User: The target is an RNA polymerase sigma-70 region 2 domain-containing protein from Micromonospora, and the binder is a nanobody. What chemical problem does the site pose?

Target: MPVSPVYVVPGPESANDLVKRVADRDRAAFGRLYRRLVRVVFIQVCEIVGRPSVAVAVTRAVFVEVWQLAPRCAVGQVDGLAWVAAIADRRAAERLREIDGPPRPSAPDTTSSSVAN

Starting nanobody: DVQLVESGGGLVQPGGSLRLSCAASGDISNILRMGWYRQAPGKQRELVATIYGSGFIRYADSVKGRFTISRDNAKNTVYLQMNSLRPEDTAVYYCNAWKILPSGDMDDYWGQGTLVTVSS

Modelled complex:
Amino acid sequence: MPVSPVYVVPGPESANDLVKRVADRDRAAFGRLYRRLVRVVFIQVCEIVGRPSVAVAVTRAVFVEVWQLAPRCAVGQVDGLAWVAAIADRRAAERLREIDGPPRPSAPDTTSSSVAN
Amino acid sequence: DVQLVESGGGLVQPGGSLRLSCAASGDISNILRMGWYRQAPGKQRELVATIYGSGFIRYADSVKGRFTISRDNAKNTVYLQMNSLRPEDTAVYYCNAWKILPSGDMDDYWGQGTLVTVSS
């Protein structure tokens, strides 16, 4: 093995390592995690919600949640890649249900409506 | 490396049913989703149904209410129950899996395909 007098060339950081550093509020590690995973997250979210503009917003929310919840992640028990992917699944499914739910904008909807048949 | 093995295709009359199976083996860690695609002669391959790690399921509009995807995690197997089959469902059906690599890259894996023919 080549011996460097002052350092060892590090191998690539795992997603688990990055999540641990994010849990310690390391913003640079969060940036690296984001860059590593954003494309796959977007592809997955876009497939679920079907609308790219919605998928952009959901993808951002996924990484906000990753930042907020990393300290609670049990990385030794859960794979960091699987954890981020599960957040993506859940948020995309939730957003799709909101889109497909009843269309109720803020405006008053009507008339005293009796429920029509 | 992931291997996907499909089974259950065949010839069936309109209105009939078939059940497809896809068994995954090899390095199956970090599979993000599995699903079914189909390709009729001269057509582009199209999505039929997918199931994600969380259990979320998506169907193509053309099969909603007739097809059901399910998963047996103990067997690493995904099923497609196809009911009320129509001639336009005739195609080669492919199992697909997405796997995320440690690099963050995503790999696609495909089975060999199983032929479903719906004909009188």

Reply: The nanobody must cover hydrophobic side chains on a mostly helical surface while accommodating the charges among them. The target's L37, V40, I43, I48 and L81 share the site with acidic E47, D79 and D89 and basic R36 and R39. Numbering runs sequentially along each chain, without an antibody scheme. All structures and outcomes here are computed rather than measured, so real binding may differ. Each mutant is built on and compared with the incumbent, the best design so far.

User: What does L32→E in CDR1 do?

Reply: It brings a large predicted loss. Leucine only grazes the target's V40, Q44 and A85, yet with glutamate the nanobody cannot be placed reliably. A charge may be costly beside this largely nonpolar patch. The starting design remains the incumbent.

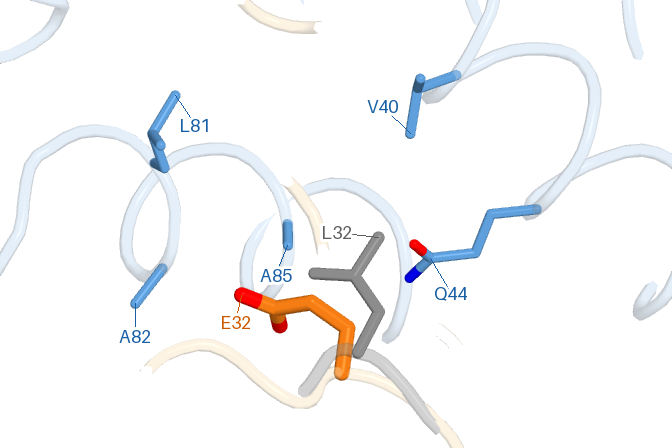
L32→E is overlaid on the earlier pose near target V40, Q44 and A85, with the old side chain gray, the new one orange and target residues blue. In every panel, a dashed line is a polar contact in that particular model; the discussion ignores those that don't recur across predictions.

User: And L101→P in CDR3?

Reply: This too is a large predicted loss. Leucine makes only marginal contact with the target's L81, and the mutant has no dependable binding geometry. Proline restricts the backbone and removes its amide hydrogen, so the cause may lie in the loop's shape.

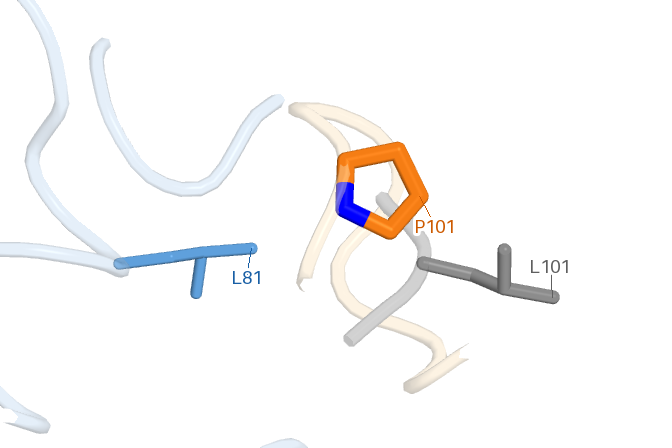
L101→P is shown beside target L81.

User: How does W98→K in CDR3 fare?

Reply: It gives a predicted gain and becomes the incumbent. Tryptophan lies against the target's I43 and E47, whereas lysine just reaches E47. Elsewhere, binder M106 picks up target V40, and binder R33 loses its packing against E47. A positive charge may suit this acidic neighborhood, though the contacts alone do not settle why.

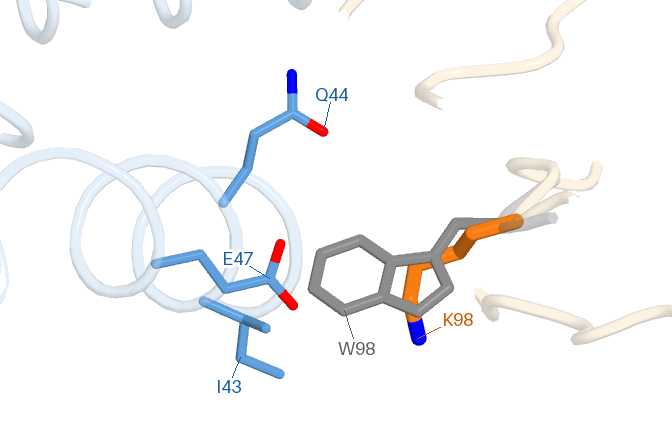
W98→K is shown with target I43, Q44 and E47.

User: What about G104→Y, further along CDR3?

Reply: The prediction is essentially unchanged, so glycine stays. Where glycine skims the target's R36, L37 and V40, tyrosine rests against P12, A15, R36, L37 and L81 and hydrogen bonds to the E13 and A15 backbones. Binder K98 gains a salt bridge to target E47, but binder P102 loses its backbone hydrogen bond to R36. Broader contact need not mean a better design.

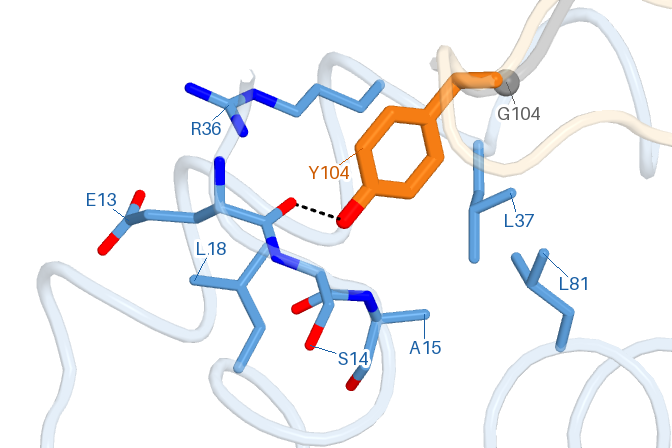
G104→Y is shown among target E13, A15, R36, L37 and L81.

User: What follows from N30→R in CDR1?

Reply: A predicted gain, and R30 joins K98 in the incumbent. Asparagine hydrogen bonds to the target's D79 and the A82 backbone while touching L81. Arginine lies along D79 and L81 and forms a salt bridge with D79. The charges are complementary, although that does not establish the bridge as the cause.

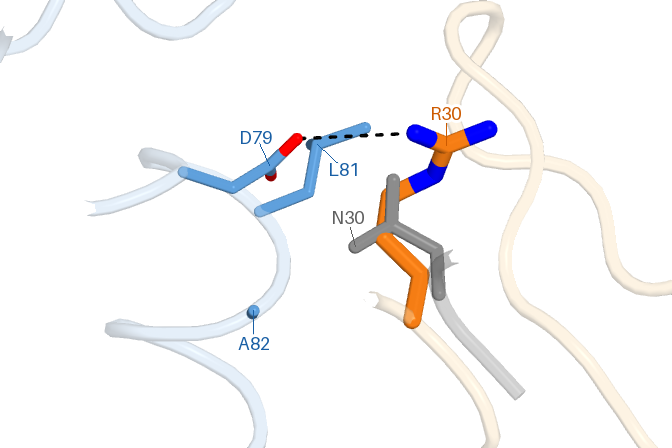
N30→R is shown with target D79, L81 and A82.

User: And S103→Y in CDR3?

Reply: It makes no appreciable predicted difference and is not kept. Serine brushes the target's R36, while tyrosine leans on P12. That contact may be too peripheral to matter.

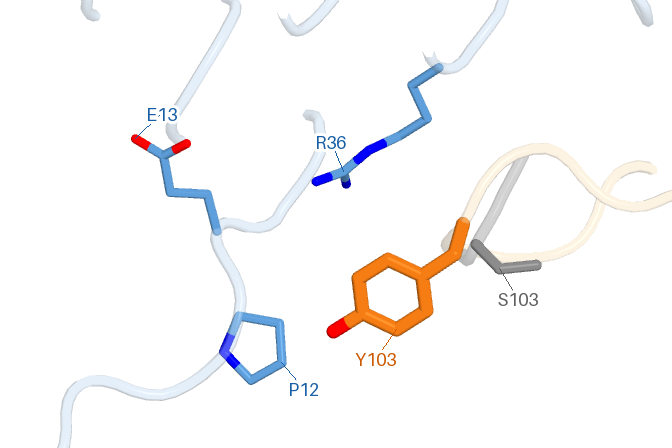
S103→Y is shown near target P12, E13 and R36.

User: What happens with R33→D in CDR1?

Reply: The predicted loss is large. Arginine forms a salt bridge with the target's E47. Aspartate instead sets a negative charge beside that glutamate, and the nanobody shifts on the surface. Repulsion between the carboxylates is the likely cause.

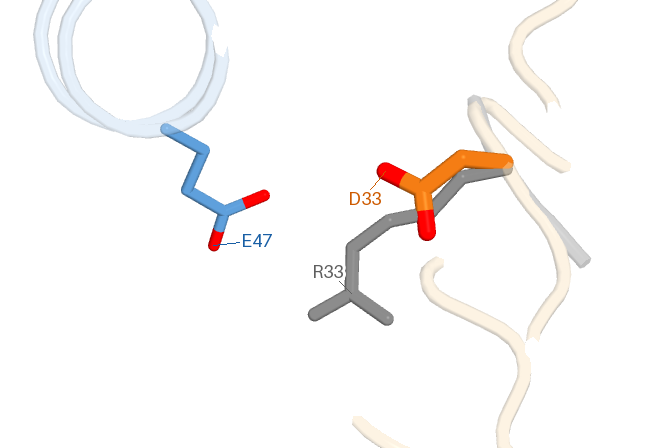
R33→D is shown beside target E47.

User: How about G104→V in CDR3?

Reply: The mutant comes out level with the incumbent, which stays. Valine turns glycine's faint contacts with target R36, L37 and V40 into packing, and binder R33 and K98 engage target E47 more closely. As with tyrosine, the backbone hydrogen bond from binder P102 to R36 disappears, perhaps offsetting the additions.

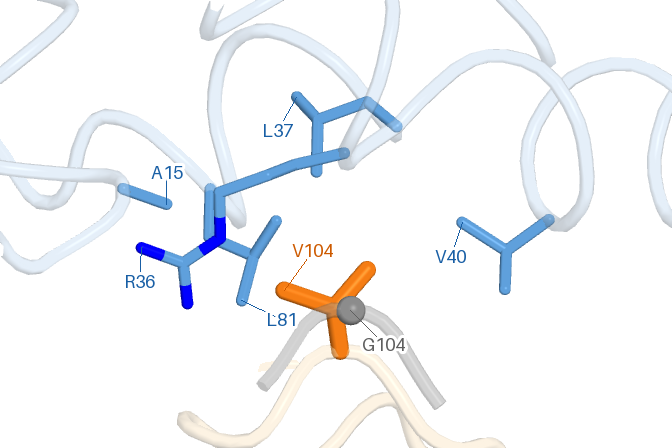
G104→V is shown with target R36, L37 and V40.

User: What does L101→F in CDR3 give?

Reply: A predicted loss. Both side chains hardly reach the target's L81, and binder F56 even adds contact with target A93, so the contacts do not explain it. Together with the proline result, it suggests that leucine may serve the loop's own structure.

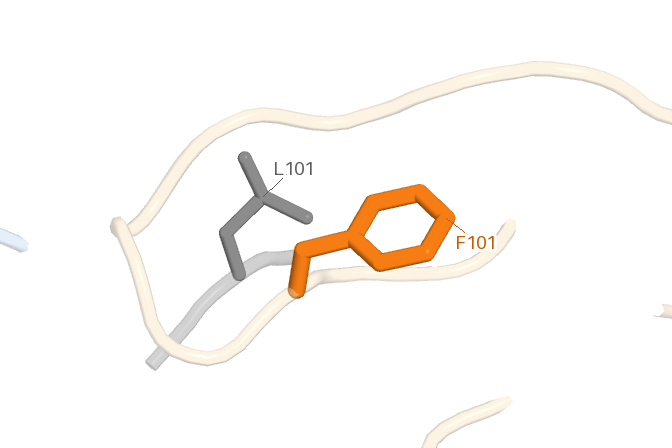
L101→F is shown with no target residue close enough to draw.

User: And F56→Y in CDR2?

Reply: Neither gain nor loss is predicted, and phenylalanine stays. Either ring sits against the target's I48 and L96, and the added hydroxyl finds no hydrogen bond partner on the target.

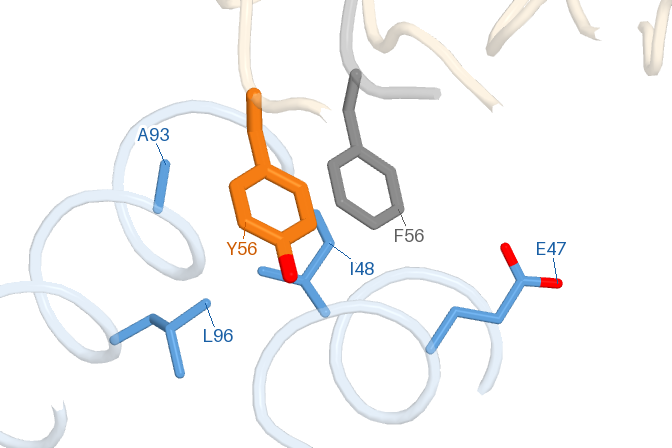
F56→Y is shown with target I48, A93 and L96.

User: How does R30→A in CDR1 compare?

Reply: It is predicted to do about as well, so the incumbent keeps arginine. Alanine gives up the salt bridge to target D79 but nestles against L81 and A82. Binder S29 now hydrogen bonds to D79, while binder R58 loses its bond to the target's I48 backbone. The bridge thus looks dispensable here, possibly because a neighbor compensates.

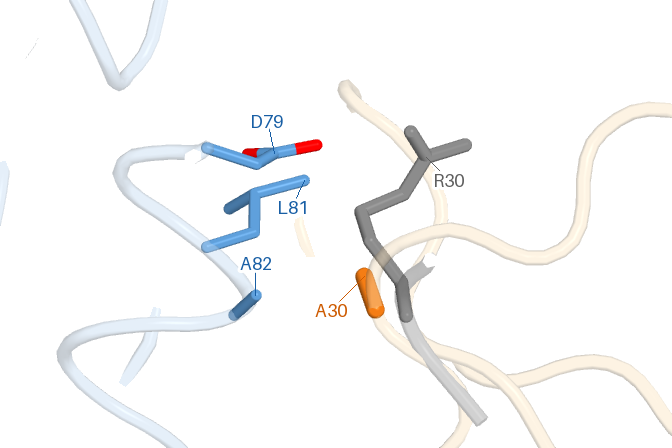
R30→A is shown beside target D79, L81 and A82.

User: What about Y52→T in CDR2?

Reply: That substitution produces a predicted loss. Tyrosine hydrogen bonds to the target's E47 and presses against I48. The shorter threonine bonds to D89 instead, and binder R58 loses its hold on the I48 backbone. The new bond apparently cannot replace what tyrosine reaches.

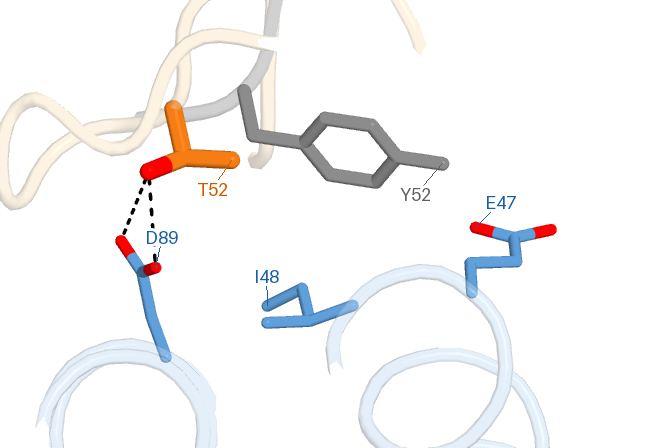
Y52→T is shown with target E47, I48 and D89.

User: And Y52→I at the same position?

Reply: Here there is a large predicted loss. Isoleucine contacts the target's I48 and D89 but cannot hydrogen bond to E47. Binder G53 and S54 lose their backbone bonds to D89, and binder R30 leaves target L81, although binder L32 gains target A85. Both threonine and isoleucine branch close to the backbone, which may fit poorly here, and isoleucine also offers D89 no polar partner.

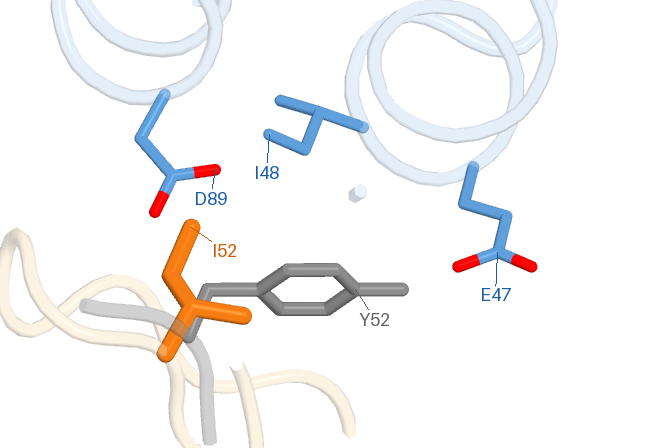
Y52→I is shown with target E47, I48 and D89.

User: What is the effect of P102→Q in CDR3?

Reply: The prediction holds steady, and proline is retained. Glutamine preserves the backbone hydrogen bond to target R36, adds one to the A15 backbone and touches L81. The cost of ordering a flexible polar side chain may cancel the benefit.

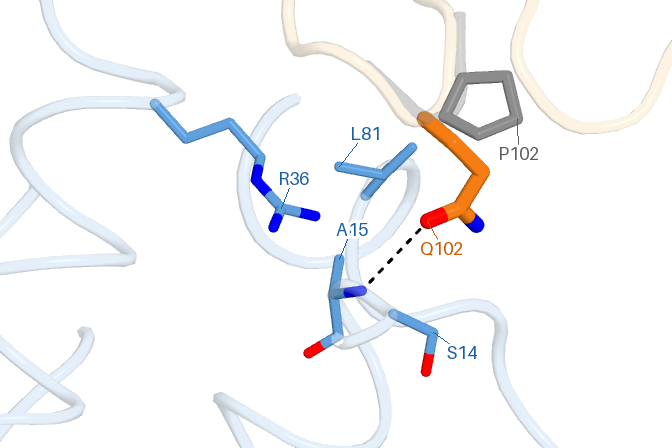
P102→Q is shown near target A15, R36 and L81.

User: How does R33→W in CDR1 turn out?

Reply: It roughly ties with the incumbent and is not adopted. Tryptophan trades the salt bridge to target E47 for packing against Q44 and E47. Binder Y52 gains a hydrogen bond to the E47 backbone, while binder P102 loses its bond to target R36. A positive charge seems optional here, which supports repulsion as aspartate's problem.

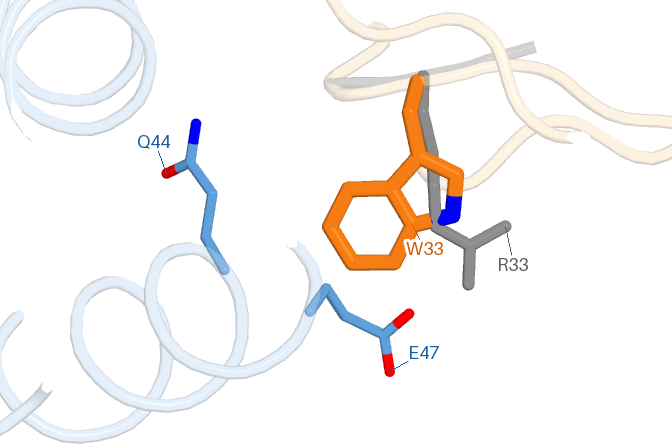
R33→W is shown beside target Q44 and E47.

User: What about P102→Y and G104→Y together in CDR3?

Reply: The pair yields a predicted gain, and both enter the incumbent. The nanobody repositions, and position 102 exchanges its backbone bond to target R36 for a hydrogen bond to D79 and packing against D79 and L81. Where glycine made little contact, Y104 covers the target's A15, R36, L37 and L81 and bonds to the A15 backbone. Binder K98 also bridges to target E47.

G104→Y alone is neutral in an earlier incumbent and P102→Y is not tested alone, so the credit belongs to the pair. The rings may complement each other around target L81.

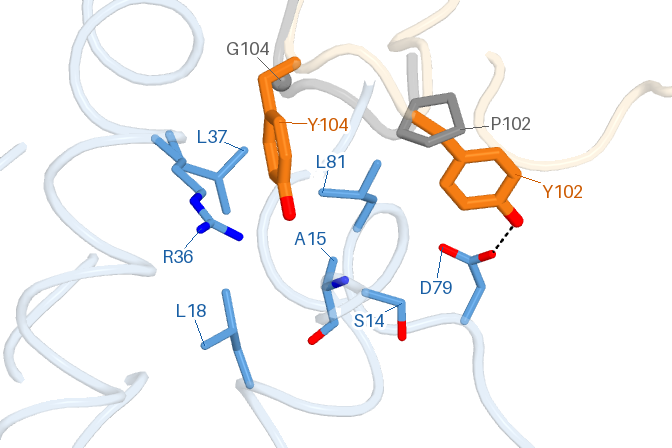
P102→Y and G104→Y are shown among target A15, R36, L37, D79 and L81.

User: And R30→A in CDR1 combined with Y104→W in CDR3?

Reply: They cause a large predicted loss. Alanine loses the salt bridge to target D79 and scarcely reaches D79 or L81. Tryptophan spreads onto the target's S14, L18 and L33 but lacks tyrosine's bond to the A15 backbone. The nanobody moves, and its Y102 loses D79 and L81, despite new packing by binder Y52 and F56. The bulkier ring may displace the loop, or R30 may matter more now; this mutant cannot separate the two.

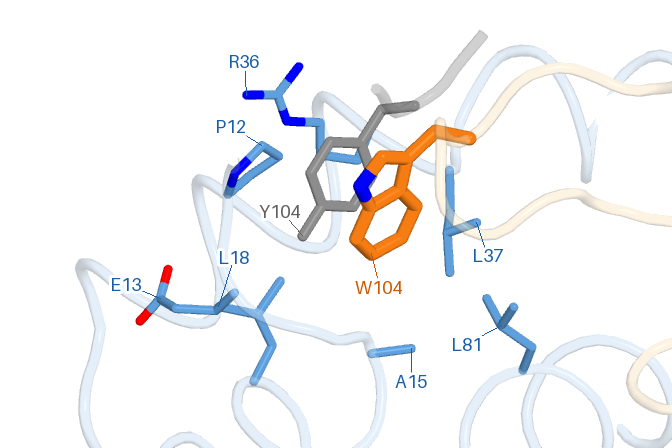
Y104→W is shown among target A15, L18, R36, L37 and L81.

User: What does I100→A in CDR3 do?

Reply: A large loss is predicted. Isoleucine spans the target's V40 and L81, whereas alanine keeps only a glancing contact with L81. The binding position changes, and a new bond from binder Y104 to the target's E13 backbone does not make up for it. Isoleucine probably acts as a hydrophobic anchor.

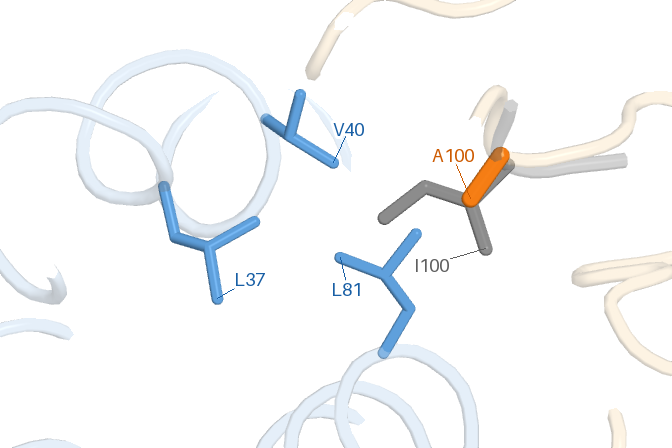
I100→A is shown with target L37, V40 and L81.

User: Which design is best overall?

Reply: The incumbent carrying N30→R, W98→K, P102→Y and G104→Y, a large predicted gain over the start with a confidently modelled interface.

Final nanobody: DVQLVESGGGLVQPGGSLRLSCAASGDISRILRMGWYRQAPGKQRELVATIYGSGFIRYADSVKGRFTISRDNAKNTVYLQMNSLRPEDTAVYYCNAKKILYSYDMDDYWGQGTLVTVSS

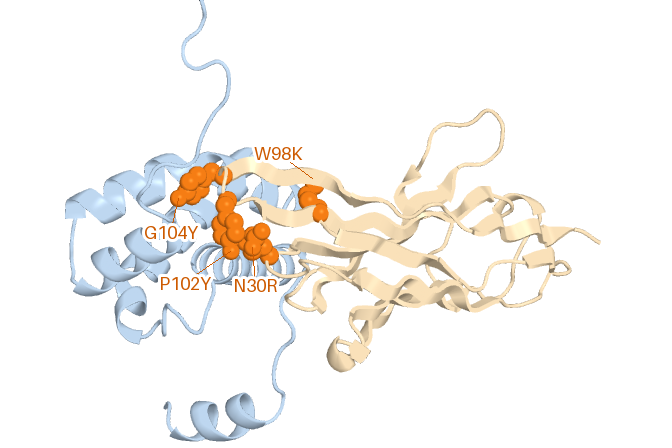
The final complex is shown with the target pale blue, the binder pale orange and the side chains that differ from the start as orange spheres.

User: So what does this target want from a binder?

Reply: The predictions favor hydrophobic cover for the target's L37, V40 and L81, with polar groups meeting the nearby acids. In the binder's CDR3, that means a substantial aliphatic side chain at 100, paired tyrosines at 102 and 104 that both pack and hydrogen bond, and lysine over tryptophan at 98, near target E47.

In CDR2, they favor Y52 reaching target E47 and I48, with binder G53 and S54 bonded to target D89, and either phenylalanine or tyrosine at 56. Arginines at binder positions 30 and 33 suit target D79 and E47, although alanine and tryptophan, respectively, do about as well before the tyrosine pair arrives.

The predictions disfavor acidic side chains at binder positions 32 and 33, threonine or isoleucine at 52, alanine at 100, proline or phenylalanine at 101, and alanine at 30 combined with tryptophan at 104.